# Nanobody mutations against an Actinomycetes response regulator

The target is a response regulator transcription factor from Actinomycetes: MMSFALRERRVSPVEPRQVDSLLTPREREVADLVAQGMSSKDVAAKLVISRRTVDVHVEHIFAKLGFNSRTQIATWVVQQRAPESSDR

The starting nanobody, numbered sequentially along its chain, is: QVQLVESGGGLVQAGGSLRLSCAASGFLSINDIRHWYRQAPGKEREWVAAIYTDTGITHYADSVKGRFTISRDNAKNTVYLQMNSLKPEDTAVYYCNVVRKLGIVGLSAYWGQGTQVTVSA

A model of the two together, with the target as the first chain:
Amino acid sequence: MMSFALRERRVSPVEPRQVDSLLTPREREVADLVAQGMSSKDVAAKLVISRRTVDVHVEHIFAKLGFNSRTQIATWVVQQRAPESSDR
Amino acid sequence: QVQLVESGGGLVQAGGSLRLSCAASGFLSINDIRHWYRQAPGKEREWVAAIYTDTGITHYADSVKGRFTISRDNAKNTVYLQMNSLKPEDTAVYYCNVVRKLGIVGLSAYWGQGTQVTVSA
């Protein structure tokens, strides 16, 4: 009974590192700060860059991962930091 | 099992053109994202372009806008990168990548083996 739903899943998540490697180091930093609830203004202040530069990084994260909201970035980061994402 | 096979790389003179292909097989959804990345020796891997296979929406890195065009043929499950006005700086191994969406935040990624592009001065 419990394995019924799991047997229908033929595709497992690939290593989170592979998906993380789609992002540049700066994009990963921005994603991590967004996941902590920081606004673009707060991220800009923390990283000592312009807000426009932060927004460009967010746009690239959206394009690369197919997201359209900061909430999706945050949720993705949290799930990637589960045991498998911390392996790297 | 997803498989990705890149082709179309080679040696070309600056100003020339090449078209790369990435044929995919296996169970892929129409909601996946196809990317081209490249990596030159001694450099970090660089994103080049993306195409959303369901909508056809494309995105490009600034360094290639106006020179490169990503396109798709969903019937052949193939994505192309048309590279025009090539520069020596475009010399790299070009990788096909698929990001499969498995839900709101479920993502999985698959990488091809790469195809070499060499642009001589």
């Amino acid at each position: 009974m419990m394995s019924f739903a799991l047997r229908e899943r033929r595709v497992s998540p690939v290593e989170p590192r592979q998906v993380d490697s789609l992002l540049t180091p700066r994009e990963r930093e921005v994603a991590d700060l967004v996941a902590q609830g920081m606004s673009s203004k707060d991220v800009a202040a923390k990283l000592v860059i312009s807000r426009r530069t932060v927004d460009v990084h967010v746009e690239h994260i959206f394009a690369k991962l197919g997201f359209n909201s900061r909430t999706q970035i945050a949720t993705w980061v949290v799930q990637q930091r589960a045991p498998e994402s911390s392996d790297r | 099992q997803v498989q990705l096979v890149e082709s179309g790389g080679g040696l070309v003179q600056a100003g020339g053109s090449l078209r790369l292909s990435c044929a995919a097989s296996g169970f892929l959804s129409i909601n996946d994202i196809r990317h081209w990345y490249r990596q030159a020796p001694g450099k970090e891997r660089e994103w080049v372009a993306a195409i959303y296979t369901d909508t056809g929406i494309t995105h490009y890195a600034d360094s290639v806008k106006g020179r490169f065009t990503i396109s798709r043929d969903n019937a052949k499950n193939t994505v192309y990168l048309q590279m025009n006005s090539l520069k020596p700086e475009d010399t790299a191994v070009y990788y096909c990548n698929v990001v499969r969406k498995l839900g709101i935040v479920g993502l999985s990624a698959y990488w091809g083996q790469g195809t070499q592009v060499t642009v001589s001065a």

All structures here are computer models, and every binding outcome is a prediction drawn from them rather than a measurement.

## CDR1 and CDR2

What does p.Ile33Phe do in CDR1? It is predicted to be strongly deleterious. The binder's Ile33 rests against target Leu65, whereas the mutant cannot be placed reliably on the target. Both side chains are hydrophobic, so the ring may simply be too bulky.

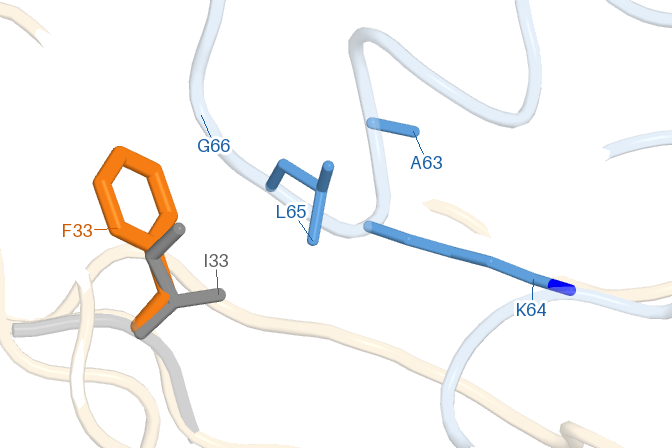
The p.Ile33Phe mutant overlaid on the earlier pose near target Lys64 and Leu65, with the old side chain gray, the new one orange and target residues blue. Each close-up shows one of several predicted models, with close polar atoms joined by dashes; some don't hold up in repeat predictions, and the text doesn't count them.

How does p.Tyr52Arg + p.Ala109Gly + p.Tyr110Asn fare? It ranks far lower. In the baseline, still the starting design, Tyr52 of CDR2 hydrogen-bonds to the backbone of target Phe62 and Ala63, while Ala109 and Tyr110 of CDR3 touch target Val19 and Val14. The mutant has no dependable pose, and any of the three changes could be responsible.

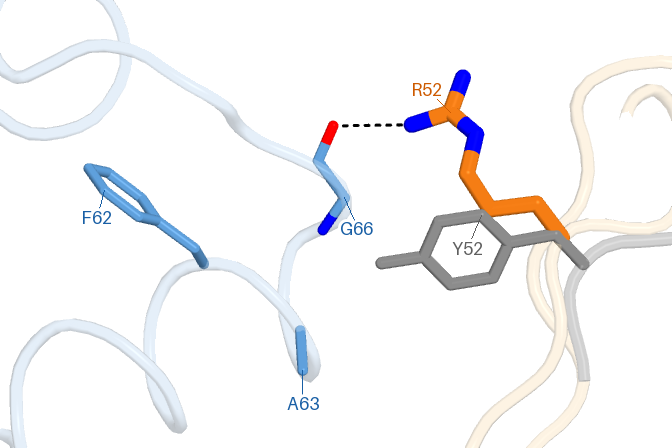
The p.Tyr52Arg mutation with target Phe62, Ala63 and Gly66.

## CDR3 and the loops around it

What follows from p.Ile104Leu + p.Gly106Ile + p.Ala109Thr, all in CDR3? This mutant is predicted to strengthen binding and becomes the baseline. Leu104 sits more snugly against target Phe67 and Gln72. Ile106 reaches target Val19, Leu65 and Trp76, where glycine made no lasting contact, although binder Leu107 gives up the first two. Thr109 trades alanine's contact with target Val19 for a backbone-to-backbone hydrogen bond with target Arg17. Added hydrophobic contact and backbone pairing could both help, but the credit cannot be divided.

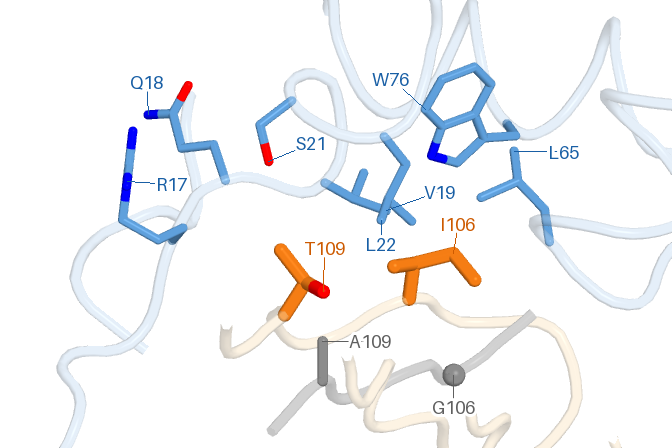
The p.Ala109Thr and p.Gly106Ile mutations with target Arg17, Val19, Leu65 and Trp76.

What happens with p.Tyr52Ser? By the model, it is less likely to bind. In this baseline, Tyr52 hydrogen-bonds to the backbone of target Ala63 and lies against target Gly66. Serine keeps a hydroxyl but holds neither contact, presumably because it is too short. Binder Ile33 also slips from target Leu65 to Gly66.

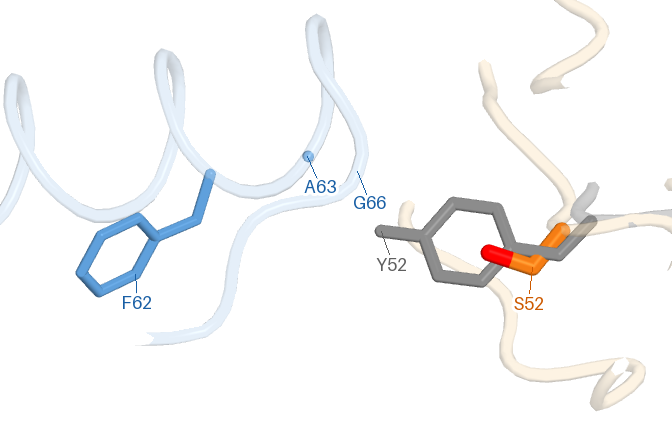
The p.Tyr52Ser mutation with target Phe62, Ala63 and Gly66.

Does p.Ser108Val change anything in CDR3? It is predicted to be beneficial and joins the baseline. Serine skims target Pro16 and Arg17, and valine adds only a light touch on target Val19, so local contacts explain little. Farther away, binder Gln3 and Val5 gain target Val11, and binder Val105 gains target Phe67, while a few other contacts fade. Valine favors an extended backbone and may help set the loop's shape.

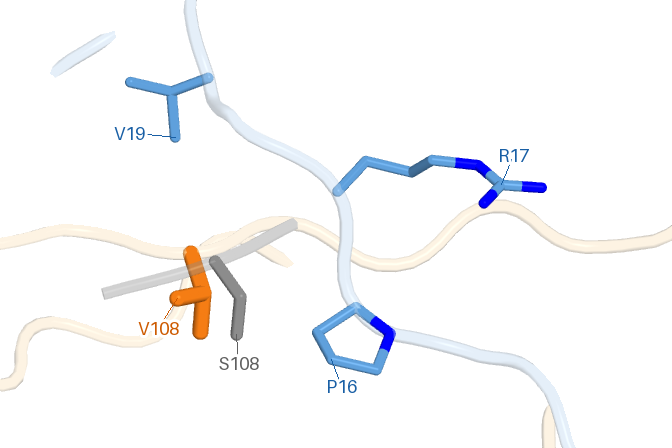
The p.Ser108Val mutation with target Pro16, Arg17 and Val19.

Where does p.Ile33Arg land? It is far inferior by the score. Isoleucine's contact with target Leu65 gives way to a glancing one with target Gly66, and binder Tyr52 loses its hydrogen bonds to target Phe62 and Ala63. Arginine, like phenylalanine, is larger than isoleucine, which suggests that this site needs a compact side chain.

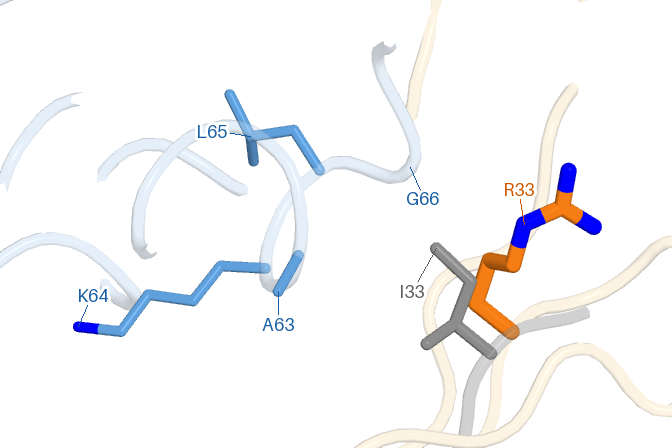
The p.Ile33Arg mutation with target Lys64, Leu65 and Gly66.

What about p.Tyr52Ile + p.Asn97Leu + p.Val105His? Binding is predicted to weaken sharply, and no credible pose emerges. Isoleucine cannot make the side-chain hydrogen bonds of binder Tyr52. Histidine brings a polar ring to where Val105 nestles among target Phe67, Gln72, Thr75 and Trp76. Asn97, in CDR3, only brushes target Leu22. The first two changes are the likelier causes, though neither is isolated.

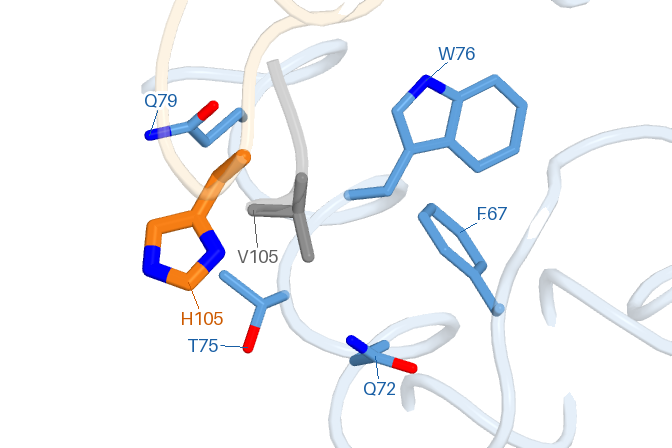
The p.Val105His mutation with target Phe67, Gln72, Thr75 and Trp76.

## The target's N-terminal stretch and helical surface

How does the model judge p.Thr109Asp? It ranks this mutant much lower. Thr109 pairs with the backbone of target Arg17 and touches target Val19, but aspartate keeps only the Val19 contact. The binder's Val2, Gln3 and Leu4 also lose contacts with target Val11 and Val14. A nearby arginine might seem to invite an acid, yet the hydrogen bond here is between backbones, and a charge beside Val19 may disturb it.

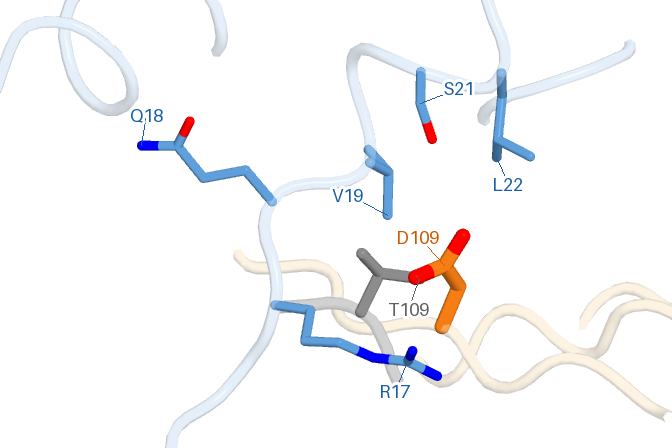
The p.Thr109Asp mutation with target Arg17, Val19 and Leu22.

What comes of p.Tyr52Asp + p.Leu104Arg + p.Tyr110Lys? The set is predicted to be highly deleterious, and its placement is uncertain. Charges replace binder Tyr52, with its hydrogen bonds, and Tyr110, which now lies along target Val14, Glu15 and Pro16. A third replaces Leu104, which in this baseline only grazes target Phe67 and Gln72. Any attraction between the new lysine and target Glu15 is apparently not enough.

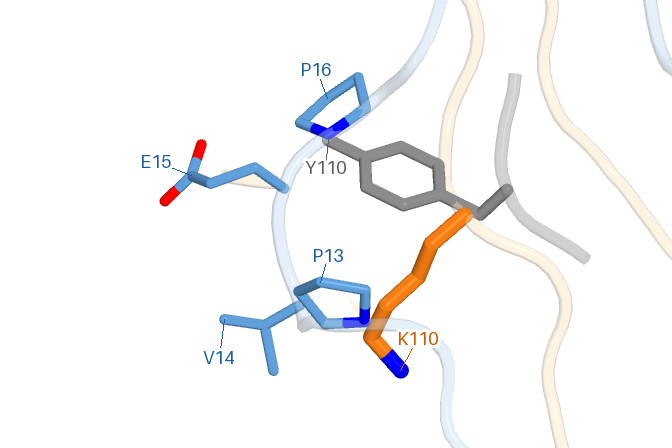
The p.Tyr110Lys mutation with target Val14, Glu15 and Pro16.

And p.Ile33Val + p.Ile57Thr + p.Leu104Pro? Together they are predicted to be neutral, so the baseline stays. Val33 touches target Gly66 instead of Leu65. Position 57 in CDR2 makes no stable contact either way, and Pro104 gives up leucine's faint ones. Binder Tyr52 swaps a backbone hydrogen bond from target Ala63 to Phe67, and binder Tyr37 loses its bond to target Leu22. At least in this combination, a smaller branched residue appears tolerable at 33.

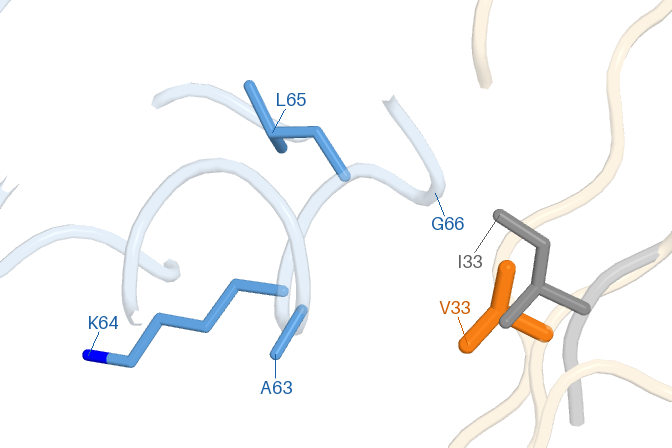
The p.Ile33Val mutation with target Lys64, Leu65 and Gly66.

What is the effect of p.Tyr110Phe, which removes just a hydroxyl? The mutant ranks lower. Phenylalanine does not maintain tyrosine's contacts with target Val14, Glu15 and Pro16. Binder Val2 also loses its backbone pairing with target Val14, and binder Gln3 loses target Val11. The hydroxyl may help hold this stretch in place, although no hydrogen bond from it is evident.

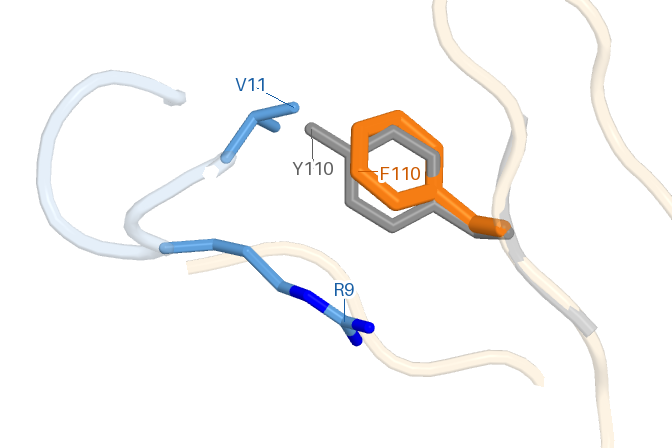
The p.Tyr110Phe mutation with target Arg9 and Val11, the earlier binder overlaid on the new pose.

How does p.Ala50Val + p.Leu104Asp + p.Val105Asp compare? It is much less likely to bind, by the model, which finds no convincing arrangement. Ala50 in CDR2 has only a slight contact with target Ala63, and Leu104 is similarly peripheral. Val105, however, sits against target Phe67 and Trp76, where an aspartate would probably shed water without finding a charged partner.

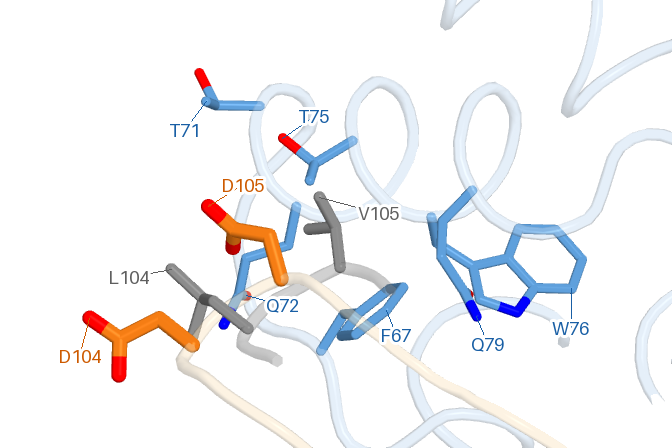
The p.Val105Asp and p.Leu104Asp mutations with target Phe67, Gln72, Thr75 and Trp76.

What does p.Leu104Thr + p.Leu107Arg + p.Tyr110Ile bring? It brings a steep fall in rank and no trustworthy pose. The baseline's Leu107 meets target Val19, Leu65 and Phe67, a hydrophobic cluster that seems ill suited to arginine. But the mutant also alters the lightly engaged Leu104 and removes the binder's Tyr110 ring, so arginine cannot take the blame alone.

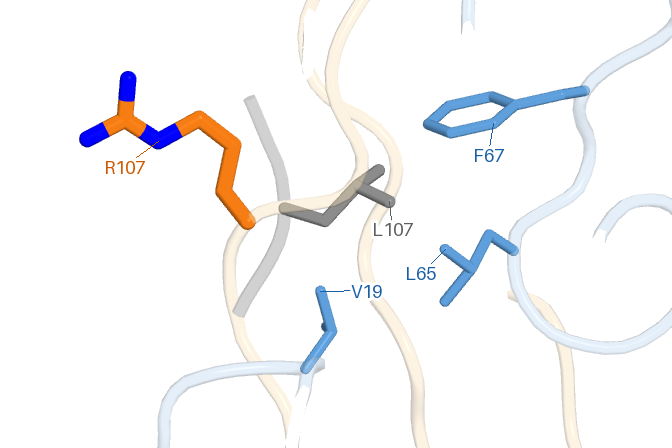
The p.Leu107Arg mutation overlaid on the earlier pose, with target Val19, Leu65 and Phe67.

Where does p.Tyr52Phe + p.Asn97Glu + p.Tyr110Phe stand? It is markedly inferior by the score, with no well-defined complex. Phe52 lacks the hydroxyl for bonding to the target backbone at Phe62 and Ala63, and Glu97 puts a charge near target Leu22. Since p.Tyr110Phe alone costs less, one or both of these probably add to the damage.

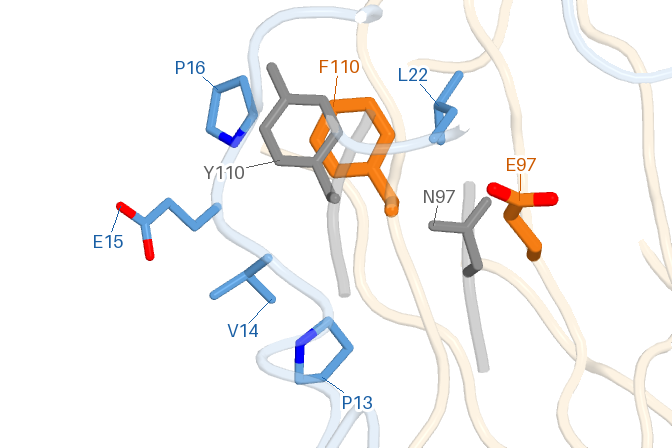
The p.Tyr110Phe and p.Asn97Glu mutations with target Val14, Glu15, Pro16 and Leu22.

What does p.Val105Asp do by itself? It is predicted to weaken binding greatly. Valine's contacts with target Phe67, Gln72, Thr75 and Trp76 disappear, leaving aspartate just within reach of target Gln79. A new contact between binder Thr109 and target Leu22 does not compensate. The aromatic patch appears to need a nonpolar partner, and this mutation could by itself account for the earlier triple mutant that contains it.

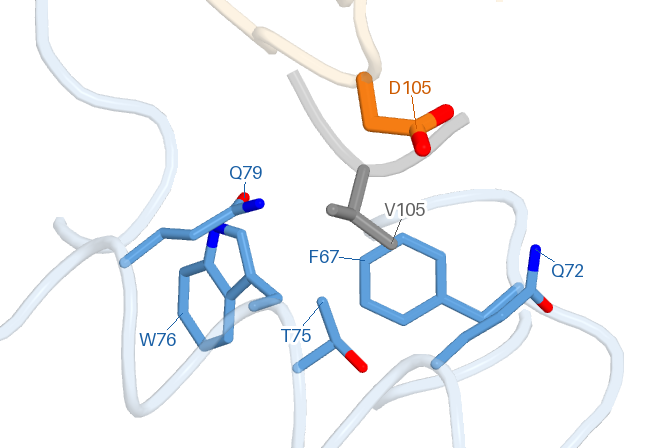
The p.Val105Asp mutation with target Phe67, Trp76 and Gln79.

How does p.Tyr110Leu turn out? It ranks far below the baseline. Leucine holds none of tyrosine's contacts with target Val14, Glu15 and Pro16. The pose shifts, and binder Val2 and Leu4 lose target Val14, despite a few gains elsewhere. With phenylalanine costly and leucine more so, both the ring and the hydroxyl seem to contribute.

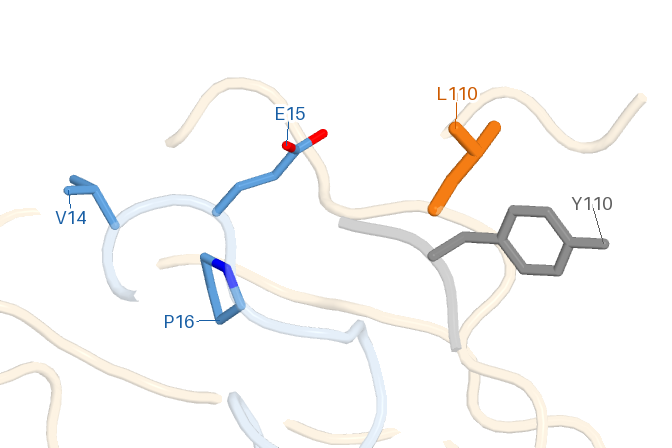
The p.Tyr110Leu mutation with target Val14, Glu15 and Pro16.

## Around target Lys64 and Leu22

What happens in CDR1 with p.His35Leu? The prediction is strongly deleterious, and the model cannot settle on a pose. Binder His35 lies against target Lys64 and hydrogen-bonds to its backbone. Leucine offers similar bulk but no polar atoms in its side chain, so that backbone group is probably left without a partner.

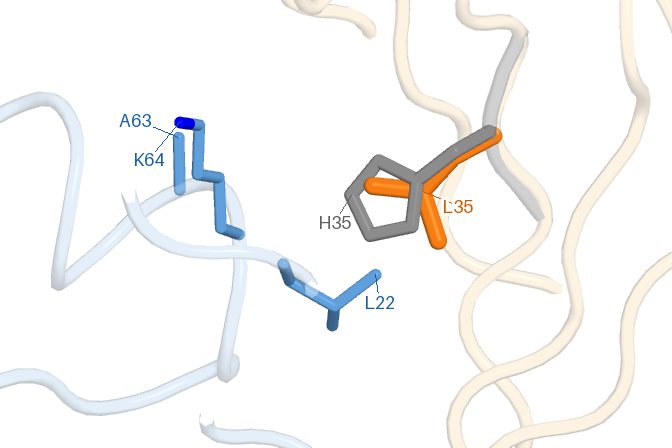
The p.His35Leu mutation overlaid on the earlier pose, with target Leu22, Ala63 and Lys64.

What does the model make of p.Thr109Val? It ranks about level with the baseline, which is kept. Valine preserves the backbone pairing with target Arg17 and the contact with Val19, and adds target Leu22, while binder Val2 and Leu4 lie less closely on target Val14. Set beside aspartate, this suggests that an uncharged, branched shape matters more than threonine's hydroxyl.

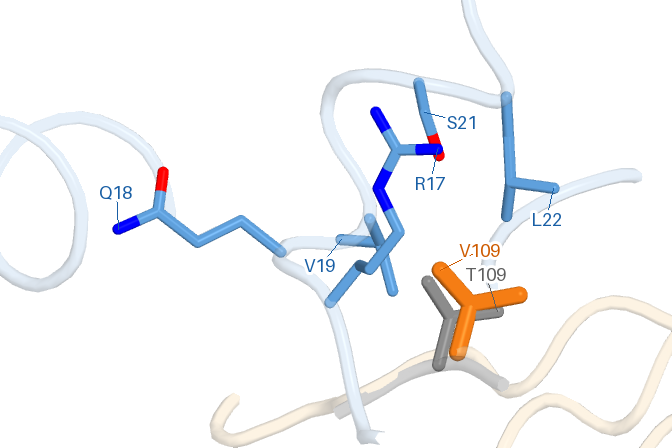
The p.Thr109Val mutation with target Arg17, Val19 and Leu22.

How does p.His35Asp + p.Asn97Thr + p.Val108Lys perform? By the model, it is far less likely to bind, and its position on the target is unresolved. Aspartate might seem a match for target Lys64, but His35 bonds to that residue's backbone, probably as a donor, a role a carboxylate cannot fill. Binder Asn97 and Val108 make only marginal contacts, though changing them may also matter.

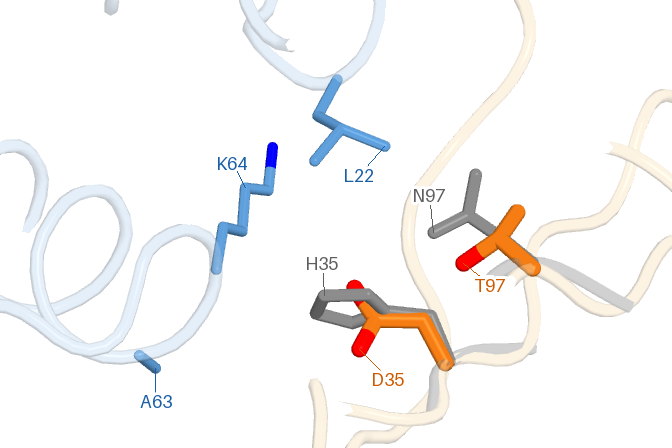
The p.His35Asp and p.Asn97Thr mutations overlaid on the earlier pose, with target Leu22, Ala63 and Lys64.

## The interface as a whole

The best design carries p.Ile104Leu + p.Gly106Ile + p.Ser108Val + p.Ala109Thr. It ranks far higher than the start, although its predicted interface is only moderately confident.

Its sequence is: QVQLVESGGGLVQAGGSLRLSCAASGFLSINDIRHWYRQAPGKEREWVAAIYTDTGITHYADSVKGRFTISRDNAKNTVYLQMNSLKPEDTAVYYCNVVRKLGLVILVTYWGQGTQVTVSA

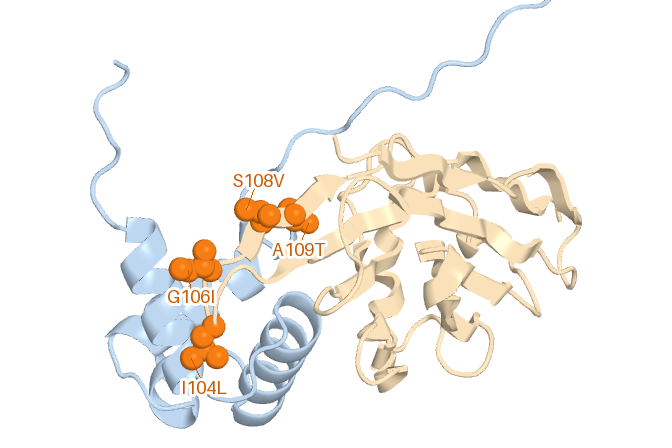
The final complex, with the target pale blue, the binder pale orange and the side chains that differ from the start as orange spheres.

The predictions favor a binder that offers hydrogen bonds to the target's backbone from Phe62 to Gly66. His35 and Tyr52 do this, with compact, hydrophobic Ile33 nearby. Binder Lys101 also bonds there, but is untested.

They favor nonpolar CDR3 side chains on the target's hydrophobic surface: Val105 against target Phe67 and Trp76 and, on less direct evidence, Leu107 against target Val19, Leu65 and Phe67. Binder Leu104 and Ile106 are not prominent contacts in the final model.

Along the target's N-terminal stretch, they favor valine at binder position 108, threonine or valine at 109 and tyrosine at 110, with the binder's first few residues lying against target Val11 to Val14.

They weigh against larger residues at binder position 33, aspartate at 105 or 109, and replacements for His35, Tyr52 or Tyr110. A nearby target charge is a poor reason to add its opposite where the modelled contact depends on backbone bonding and shape.